# Redesigning a minibinder against flavodoxin

The target was a flavodoxin, a member of a family of small electron-transfer proteins.

Target sequence: MAKVLIAYYSRKGQNYWNGSIKNLAKGNTEVVAEMIQKAVGGDLFEIETVKEYPVDYTECTEVAKEELRAKARPELKAYPESMDEYDVIFLGYPCWWGTMPMGVYTFLEHFNFSGKKIVPFCTHEGSRMGGSVNQIKKTAPGAVVPEGLPVHGAEAAEAEDEVAAWAKKSLSAEAGEAGFIKRTLHLG

The starting binder had 91 residues: MTKKEKAIKLLEELEEKYPNLFVMYNDGEEEDEPTIFEIGLFKNPEVQLFNIKFIVSKKGETAIESSLDEEKSDEKTKKLYEKVISLLEKI

Structure prediction before any mutation:
Amino acid sequence: MAKVLIAYYSRKGQNYWNGSIKNLAKGNTEVVAEMIQKAVGGDLFEIETVKEYPVDYTECTEVAKEELRAKARPELKAYPESMDEYDVIFLGYPCWWGTMPMGVYTFLEHFNFSGKKIVPFCTHEGSRMGGSVNQIKKTAPGAVVPEGLPVHGAEAAEAEDEVAAWAKKSLSAEAGEAGFIKRTLHLG
Amino acid sequence: MTKKEKAIKLLEELEEKYPNLFVMYNDGEEEDEPTIFEIGLFKNPEVQLFNIKFIVSKKGETAIESSLDEEKSDEKTKKLYEKVISLLEKI
């Protein structure tokens, strides 16, 4: 049936947005996930933690920091019944403190992604992908993880054409080939 | 200690000292894949003030790639940015 999974964590309600706090009826990552599904099909799956983050934005940021420092693995409400049928997983999350929220780590650790392609998309207000791509590679060894797409959260609603083009390109490219950038390291 | 081990020790000390500084790294599996340290200072979870990549090859060669948001960064932040780069250069 579908070979594509679109798994995402998204925060609605109070979010940082263009320098202030905005109360979002739908989180920016969810907006992007739905654009991906519209463009390429696939199954949507929302990653949800059993323990909800605080409604207050500032309080949420501190809980997120504590989880990161502790390398927490918050329990999830549910998982897909199987990962076996999916060849490509779009993985979406906001950038929190330079990486993905800890519940996304819980999700990745639950399955074996070896031989699968994990295509990240990250909503942010300036941090772009942060270190998240490298963290996905570490957490899901054996997966092919291209660079992914950073989407500025405050611009997510206007990003449909870019997201659609990127999602389609991500499916047509061989793992690592279309997104591969030759990396020449400066030797110290 | 290897340059990688020196970097880990240094960066753990910095993370402990600076509450909004976060360090992550991955080892490369293959001989030609370096260890890449990502060092970020944040105003809040979604706003990065600076990012520093410190790349260490298996042969001990190093490189630094970095960026600083000058508009959002105060003098204390700019000084920390320079300090971290300087410390990494000495590894």

The site included a target loop bearing W96 and W97, a helical stretch with K65, L68 and R69, another with G131, N134 and Q135, and the aromatic residues Y16 and Y57. All structures and binding effects described here were computed rather than measured. Each candidate was compared with the parent sequence, the best design up to that point.

## P to V at position 45

Binder P45 lay in a loop against target T61, W96 and W97, sharing a backbone hydrogen bond with W97. With valine, predicted engagement was comparable to the parent's. Valine kept those contacts and reached target Y57, but proline was retained.

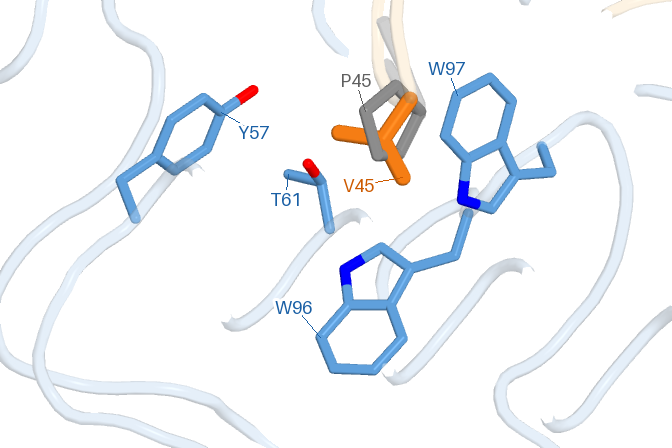
P to V at position 45, with the old side chain gray, the new one orange and target Y57, T61, W96 and W97 blue. In every panel, a dashed line is a polar contact in that particular model; the discussion ignores those that don't recur across predictions.

## F to L at position 42

Binder F42, in the second strand, rested on target W97 and G98. The leucine complex was predicted to be looser. Leucine touched only W97, suggesting that it covered this surface less well than the ring.

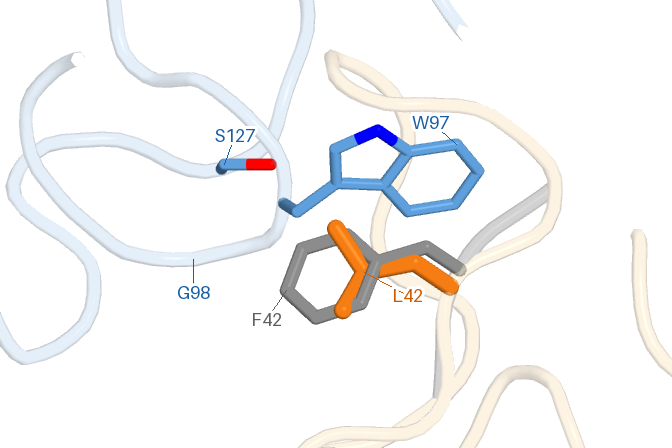
F to L at position 42, beside target W97 and G98.

## E to K at position 15, P to F at 19, T to R at 62

Binder E15 formed a salt bridge with target R69, while the backbones of P19 and T62 bonded to target R69 and G188, respectively. These swaps greatly loosened the predicted grip. No reliable pose emerged. Lysine may have repelled R69, but its effect was not isolated.

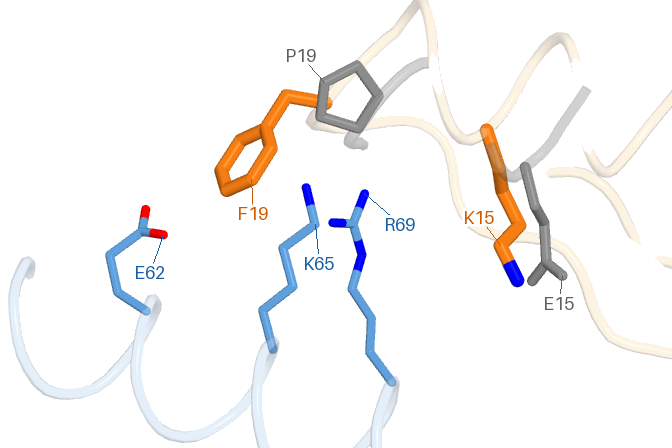
E to K at position 15 and P to F at 19, near target E62, K65 and R69.

## N to I at position 44

Binder N44 leaned on target Y16. With isoleucine, the modelled interface became neither stronger nor weaker. The new side chain also met Y16, apparently serving equally well, and the parent stayed unchanged.

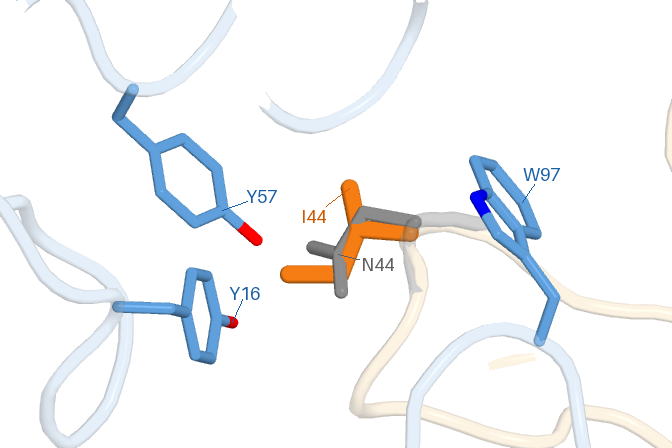
N to I at position 44, near target Y16, Y57 and W97.

## F to Y at position 22

Binder F22, in the first strand, nestled among target K65, L68, R69 and W97. Tyrosine reduced predicted engagement. The contacts were unchanged and did not explain this, although partly burying a hydroxyl may have been costly.

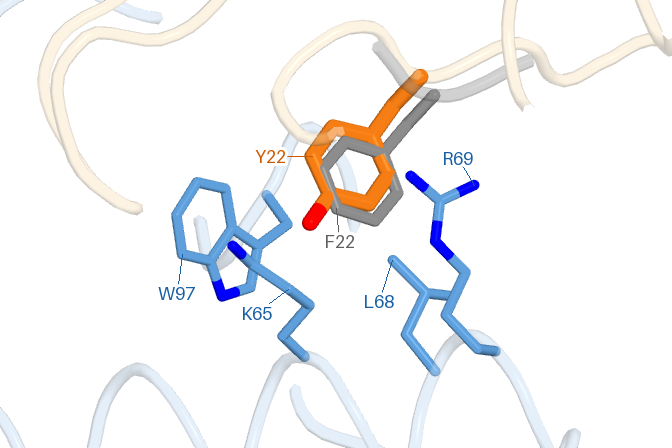
F to Y at position 22, among target K65, L68, R69 and W97.

## E to L at position 15, E to P at 46, T to S at 62

Binder E15 paired with target R69, E46 made backbone bonds to target E125 and G126, and T62 made one to target G188. The complex was predicted to be far looser, and the binder could not be placed reliably. Losing a charge at 15 or a backbone NH at 46 could have contributed.

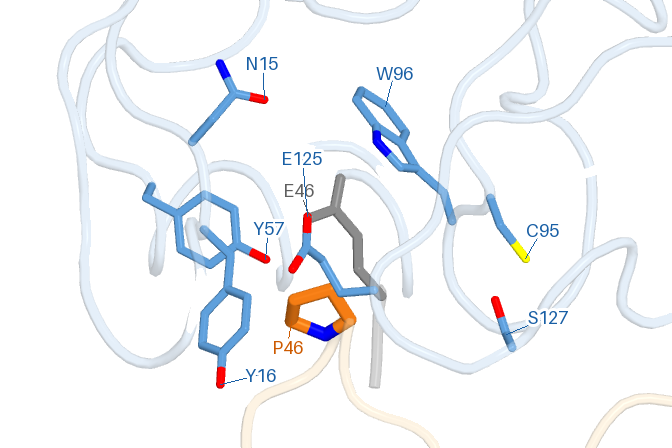
E to P at position 46, near target Y16, E125 and S127.

## L to K at position 21, E to D at 46, E to D at 61

Binder L21 bonded through its backbone to target R69, E46 lay against target E125, and E61 touched target L187. The swaps sharply loosened the computed grip. Without a dependable pose, no single swap could be blamed.

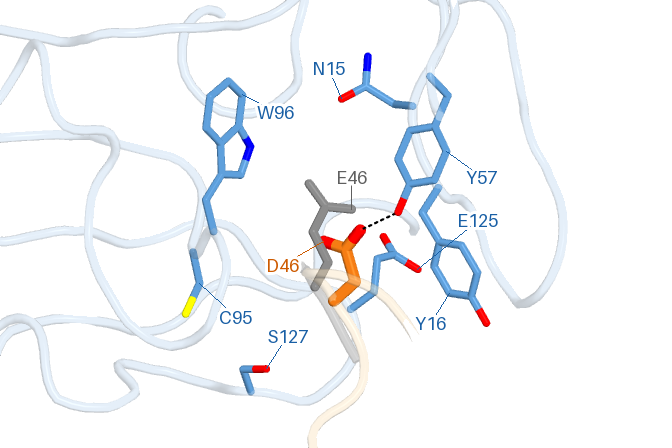
E to D at position 46, near target Y16, Y57 and E125.

## F to M at position 22, M to F at 24, P to M at 45

Binder F22 and P45 both touched target W97, while M24 met target G98, T99 and Q135. The modelled interface became stronger, and this candidate became the parent sequence. F24 added target L68 and M45 added target Y57, while M22 gave up target R69. Better hydrophobic filling was a plausible cause, with credit belonging to the set.

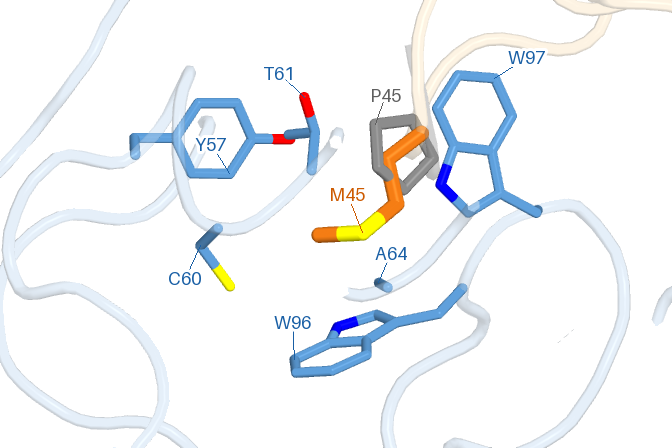
P to M at position 45, beside target Y57, T61, W96 and W97.

## P to Y at position 19, N to I at 20, E to M at 38

Binder P19, N20 and E38 hydrogen-bonded to target R69, K65 and N134, respectively. Predicted engagement fell steeply. The binder shifted: Y19 reached target E62 and K65, I20 had no stable partner, and M38 only grazed target G131. Losing several polar anchors together probably hurt.

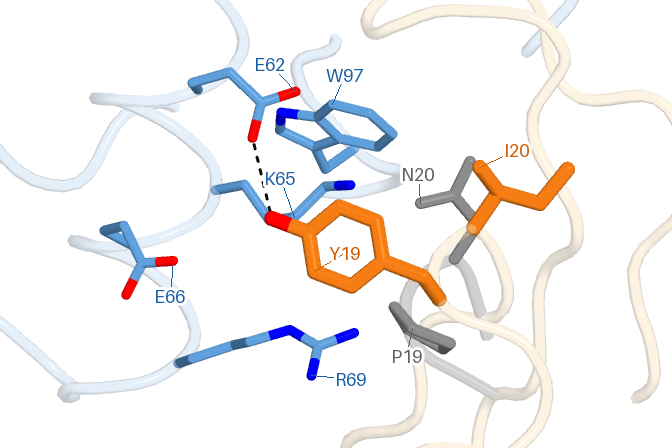
P to Y at position 19 and N to I at 20, near target E62, K65 and R69.

## E to D at position 15, F to K at 24, E to K at 33

Binder E15 paired with target R69, F24 covered target L68, G98, T99 and Q135, and E33 had no lasting contact. The complex was predicted to be much looser. D15 kept the salt bridge and K33 stayed free, but K24 only skimmed its patch and the pose moved. A charge replacing a packed ring was the likeliest problem.

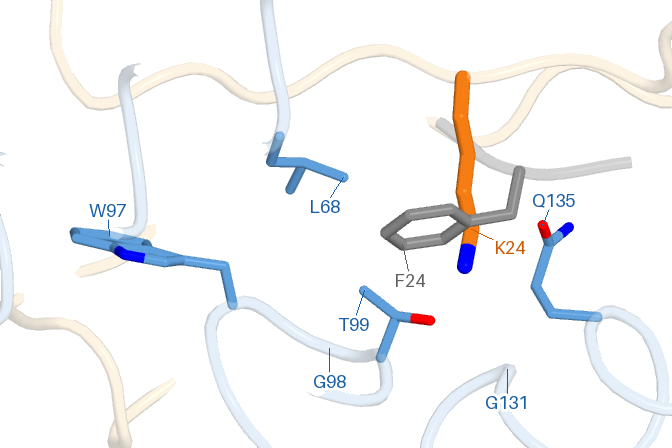
F to K at position 24, facing target L68, G98, T99 and Q135.

## Q to L at position 48

Binder Q48 sat against target S127. Leucine left the predicted grip about as it was and was not adopted. It also touched S127, suggesting that this contact did not need an amide.

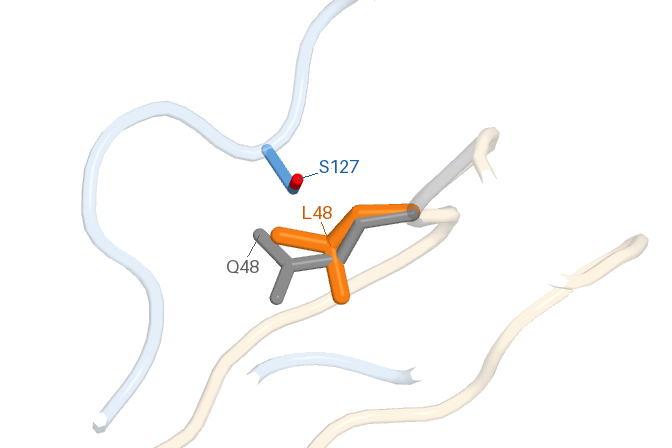
Q to L at position 48, beside target S127.

## E to V at position 29

Binder E29, in a loop, touched target P141 and bonded to the backbone of target G142. The modelled interface was about equally strong with valine, so the parent stood. Both contacts vanished, as did binder E15's salt bridge, implying that they contributed little.

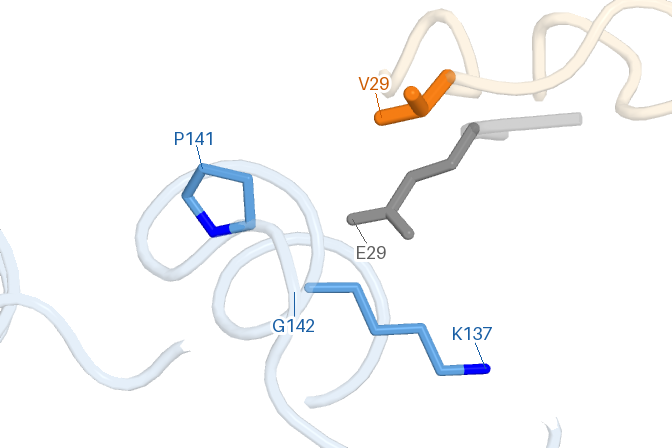
E to V at position 29, near target P141 and G142.

## E to D at position 38

Binder E38, in the second strand, hydrogen-bonded to target N134. Aspartate improved predicted engagement and was carried forward. D38 settled against target G131, while binder N26 and the I36 backbone gained bonds to N134. The shorter side chain may have let its neighbours approach more closely.

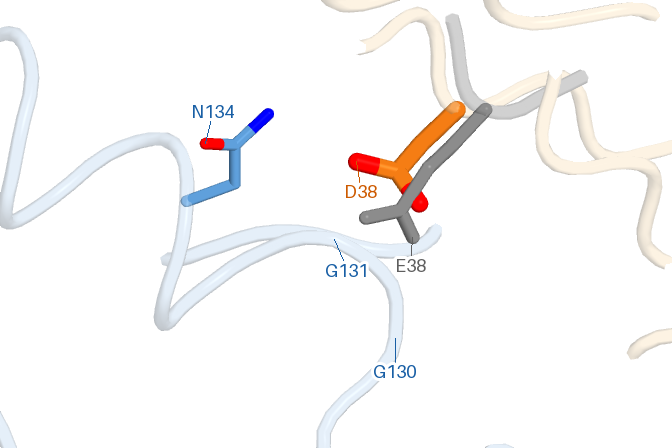
E to D at position 38, beside target G131 and N134.

## I to E at position 36

Binder I36 rested on target N134 and bonded to it through the backbone. The glutamate complex was predicted to be little different, and isoleucine stayed. E36 bonded to N134 and formed a salt bridge with target R183, but binder N26 lost its bonds to N134, perhaps cancelling the gain.

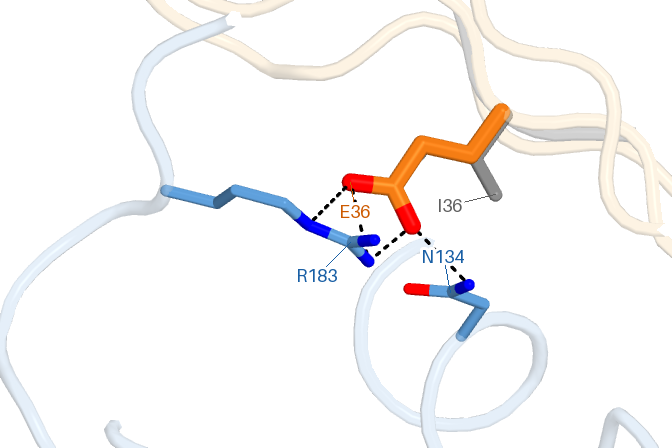
I to E at position 36, near target N134 and R183.

## E to D at position 46

Binder E46 now touched target Y16 and made a backbone bond to target S127. Aspartate tightened the predicted grip and joined the parent sequence. D46 fitted against target Y16, Y57 and E125 and hydrogen-bonded to Y57, suggesting that the shorter reach placed its carboxylate better. The same swap had appeared in an unfavorable trio on an earlier parent, so a group's result need not apply to each member.

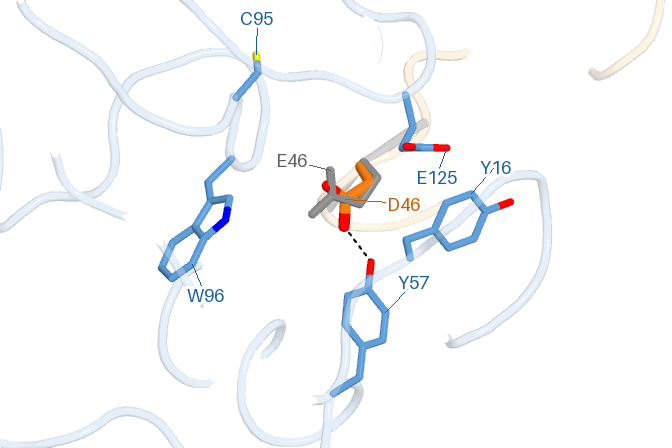
E to D at position 46, among target Y16, Y57 and E125.

## N to R at position 44

Binder N44 by now only brushed target Y16, Y57 and W97. With arginine, the modelled interface became weaker. R44 packed against Y16, so contacts alone gave no explanation. Since isoleucine had been tolerated, length or positive charge may have been responsible.

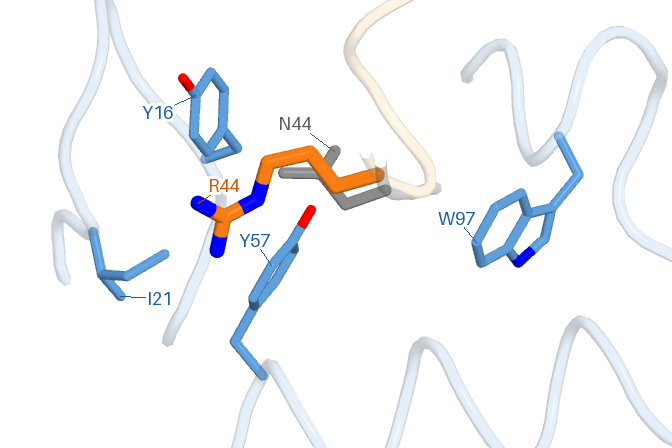
N to R at position 44, near target Y16, Y57 and W97.

## Y to I at position 18, D to P at 38, M to F at 45

Binder Y18 grazed target R69, D38 met target G131, and M45 lay on target T61, W96 and W97. Predicted engagement was reduced. F45 added target Y57, C60 and A64, but P38 lost contact and backbone bonds disappeared elsewhere. Proline may have distorted the strand, outweighing any benefit from the ring.

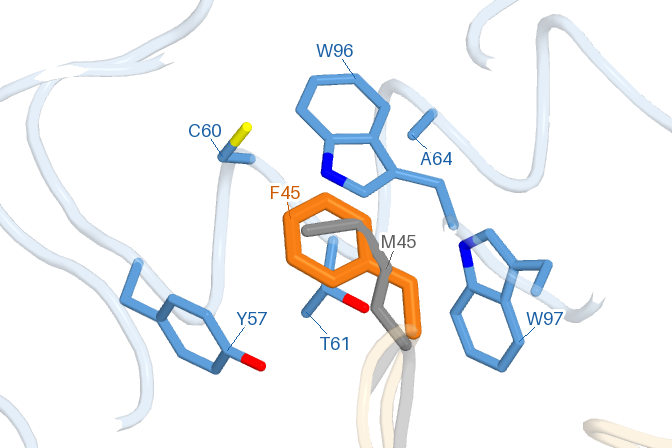
M to F at position 45, among target Y57, C60, T61, A64, W96 and W97.

## N to G at position 20

Binder N20 hydrogen-bonded to target K65 and rested on target W97. The glycine complex was predicted to be far looser. G20 scarcely reached K65, and binder M22 lost target L68. Removing the side chain probably cost an anchor and made the loop more flexible.

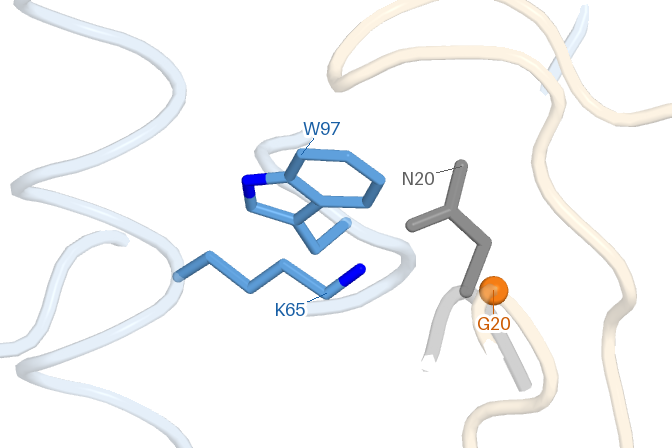
N to G at position 20, beside target K65 and W97.

## The resulting design

The best design was the candidate that added E to D at position 46 alone. It carried M22, F24, D38, M45 and D46, and its predicted binding was far better than the starting binder's, with a confidently modelled interface.

Final sequence: MTKKEKAIKLLEELEEKYPNLMVFYNDGEEEDEPTIFDIGLFKNMDVQLFNIKFIVSKKGETAIESSLDEEKSDEKTKKLYEKVISLLEKI

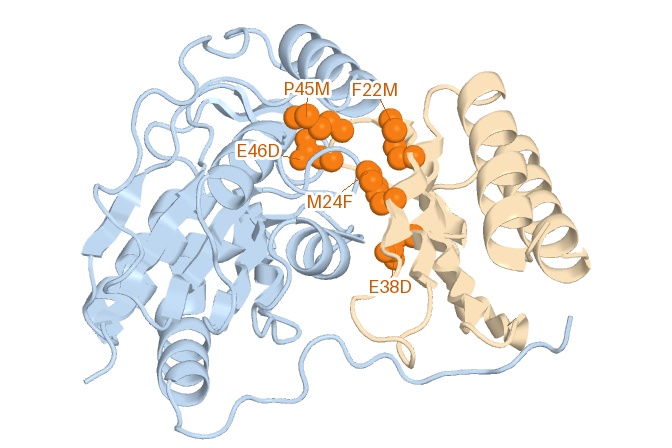
The final complex, with the target pale blue, the binder pale orange and side chains that differ from the start as orange spheres.

## What this target wanted

The predictions favored hydrophobic cover around target W96 to T99: an aromatic ring at binder position 42 and, as a set, M22, F24 and M45. Around that core they favored short polar side chains, with N20 bonding to target K65, D38 lying against target G131, and D46 bonding to target Y57. Binder positions 29, 36 and 48 each tolerated the one alternative tried.

The predictions argued against glycine at binder position 20, tyrosine at 22, leucine at 42 and arginine at 44. Lysine at 24 and proline at 38 or 46 also looked risky, although each was tried only alongside other swaps.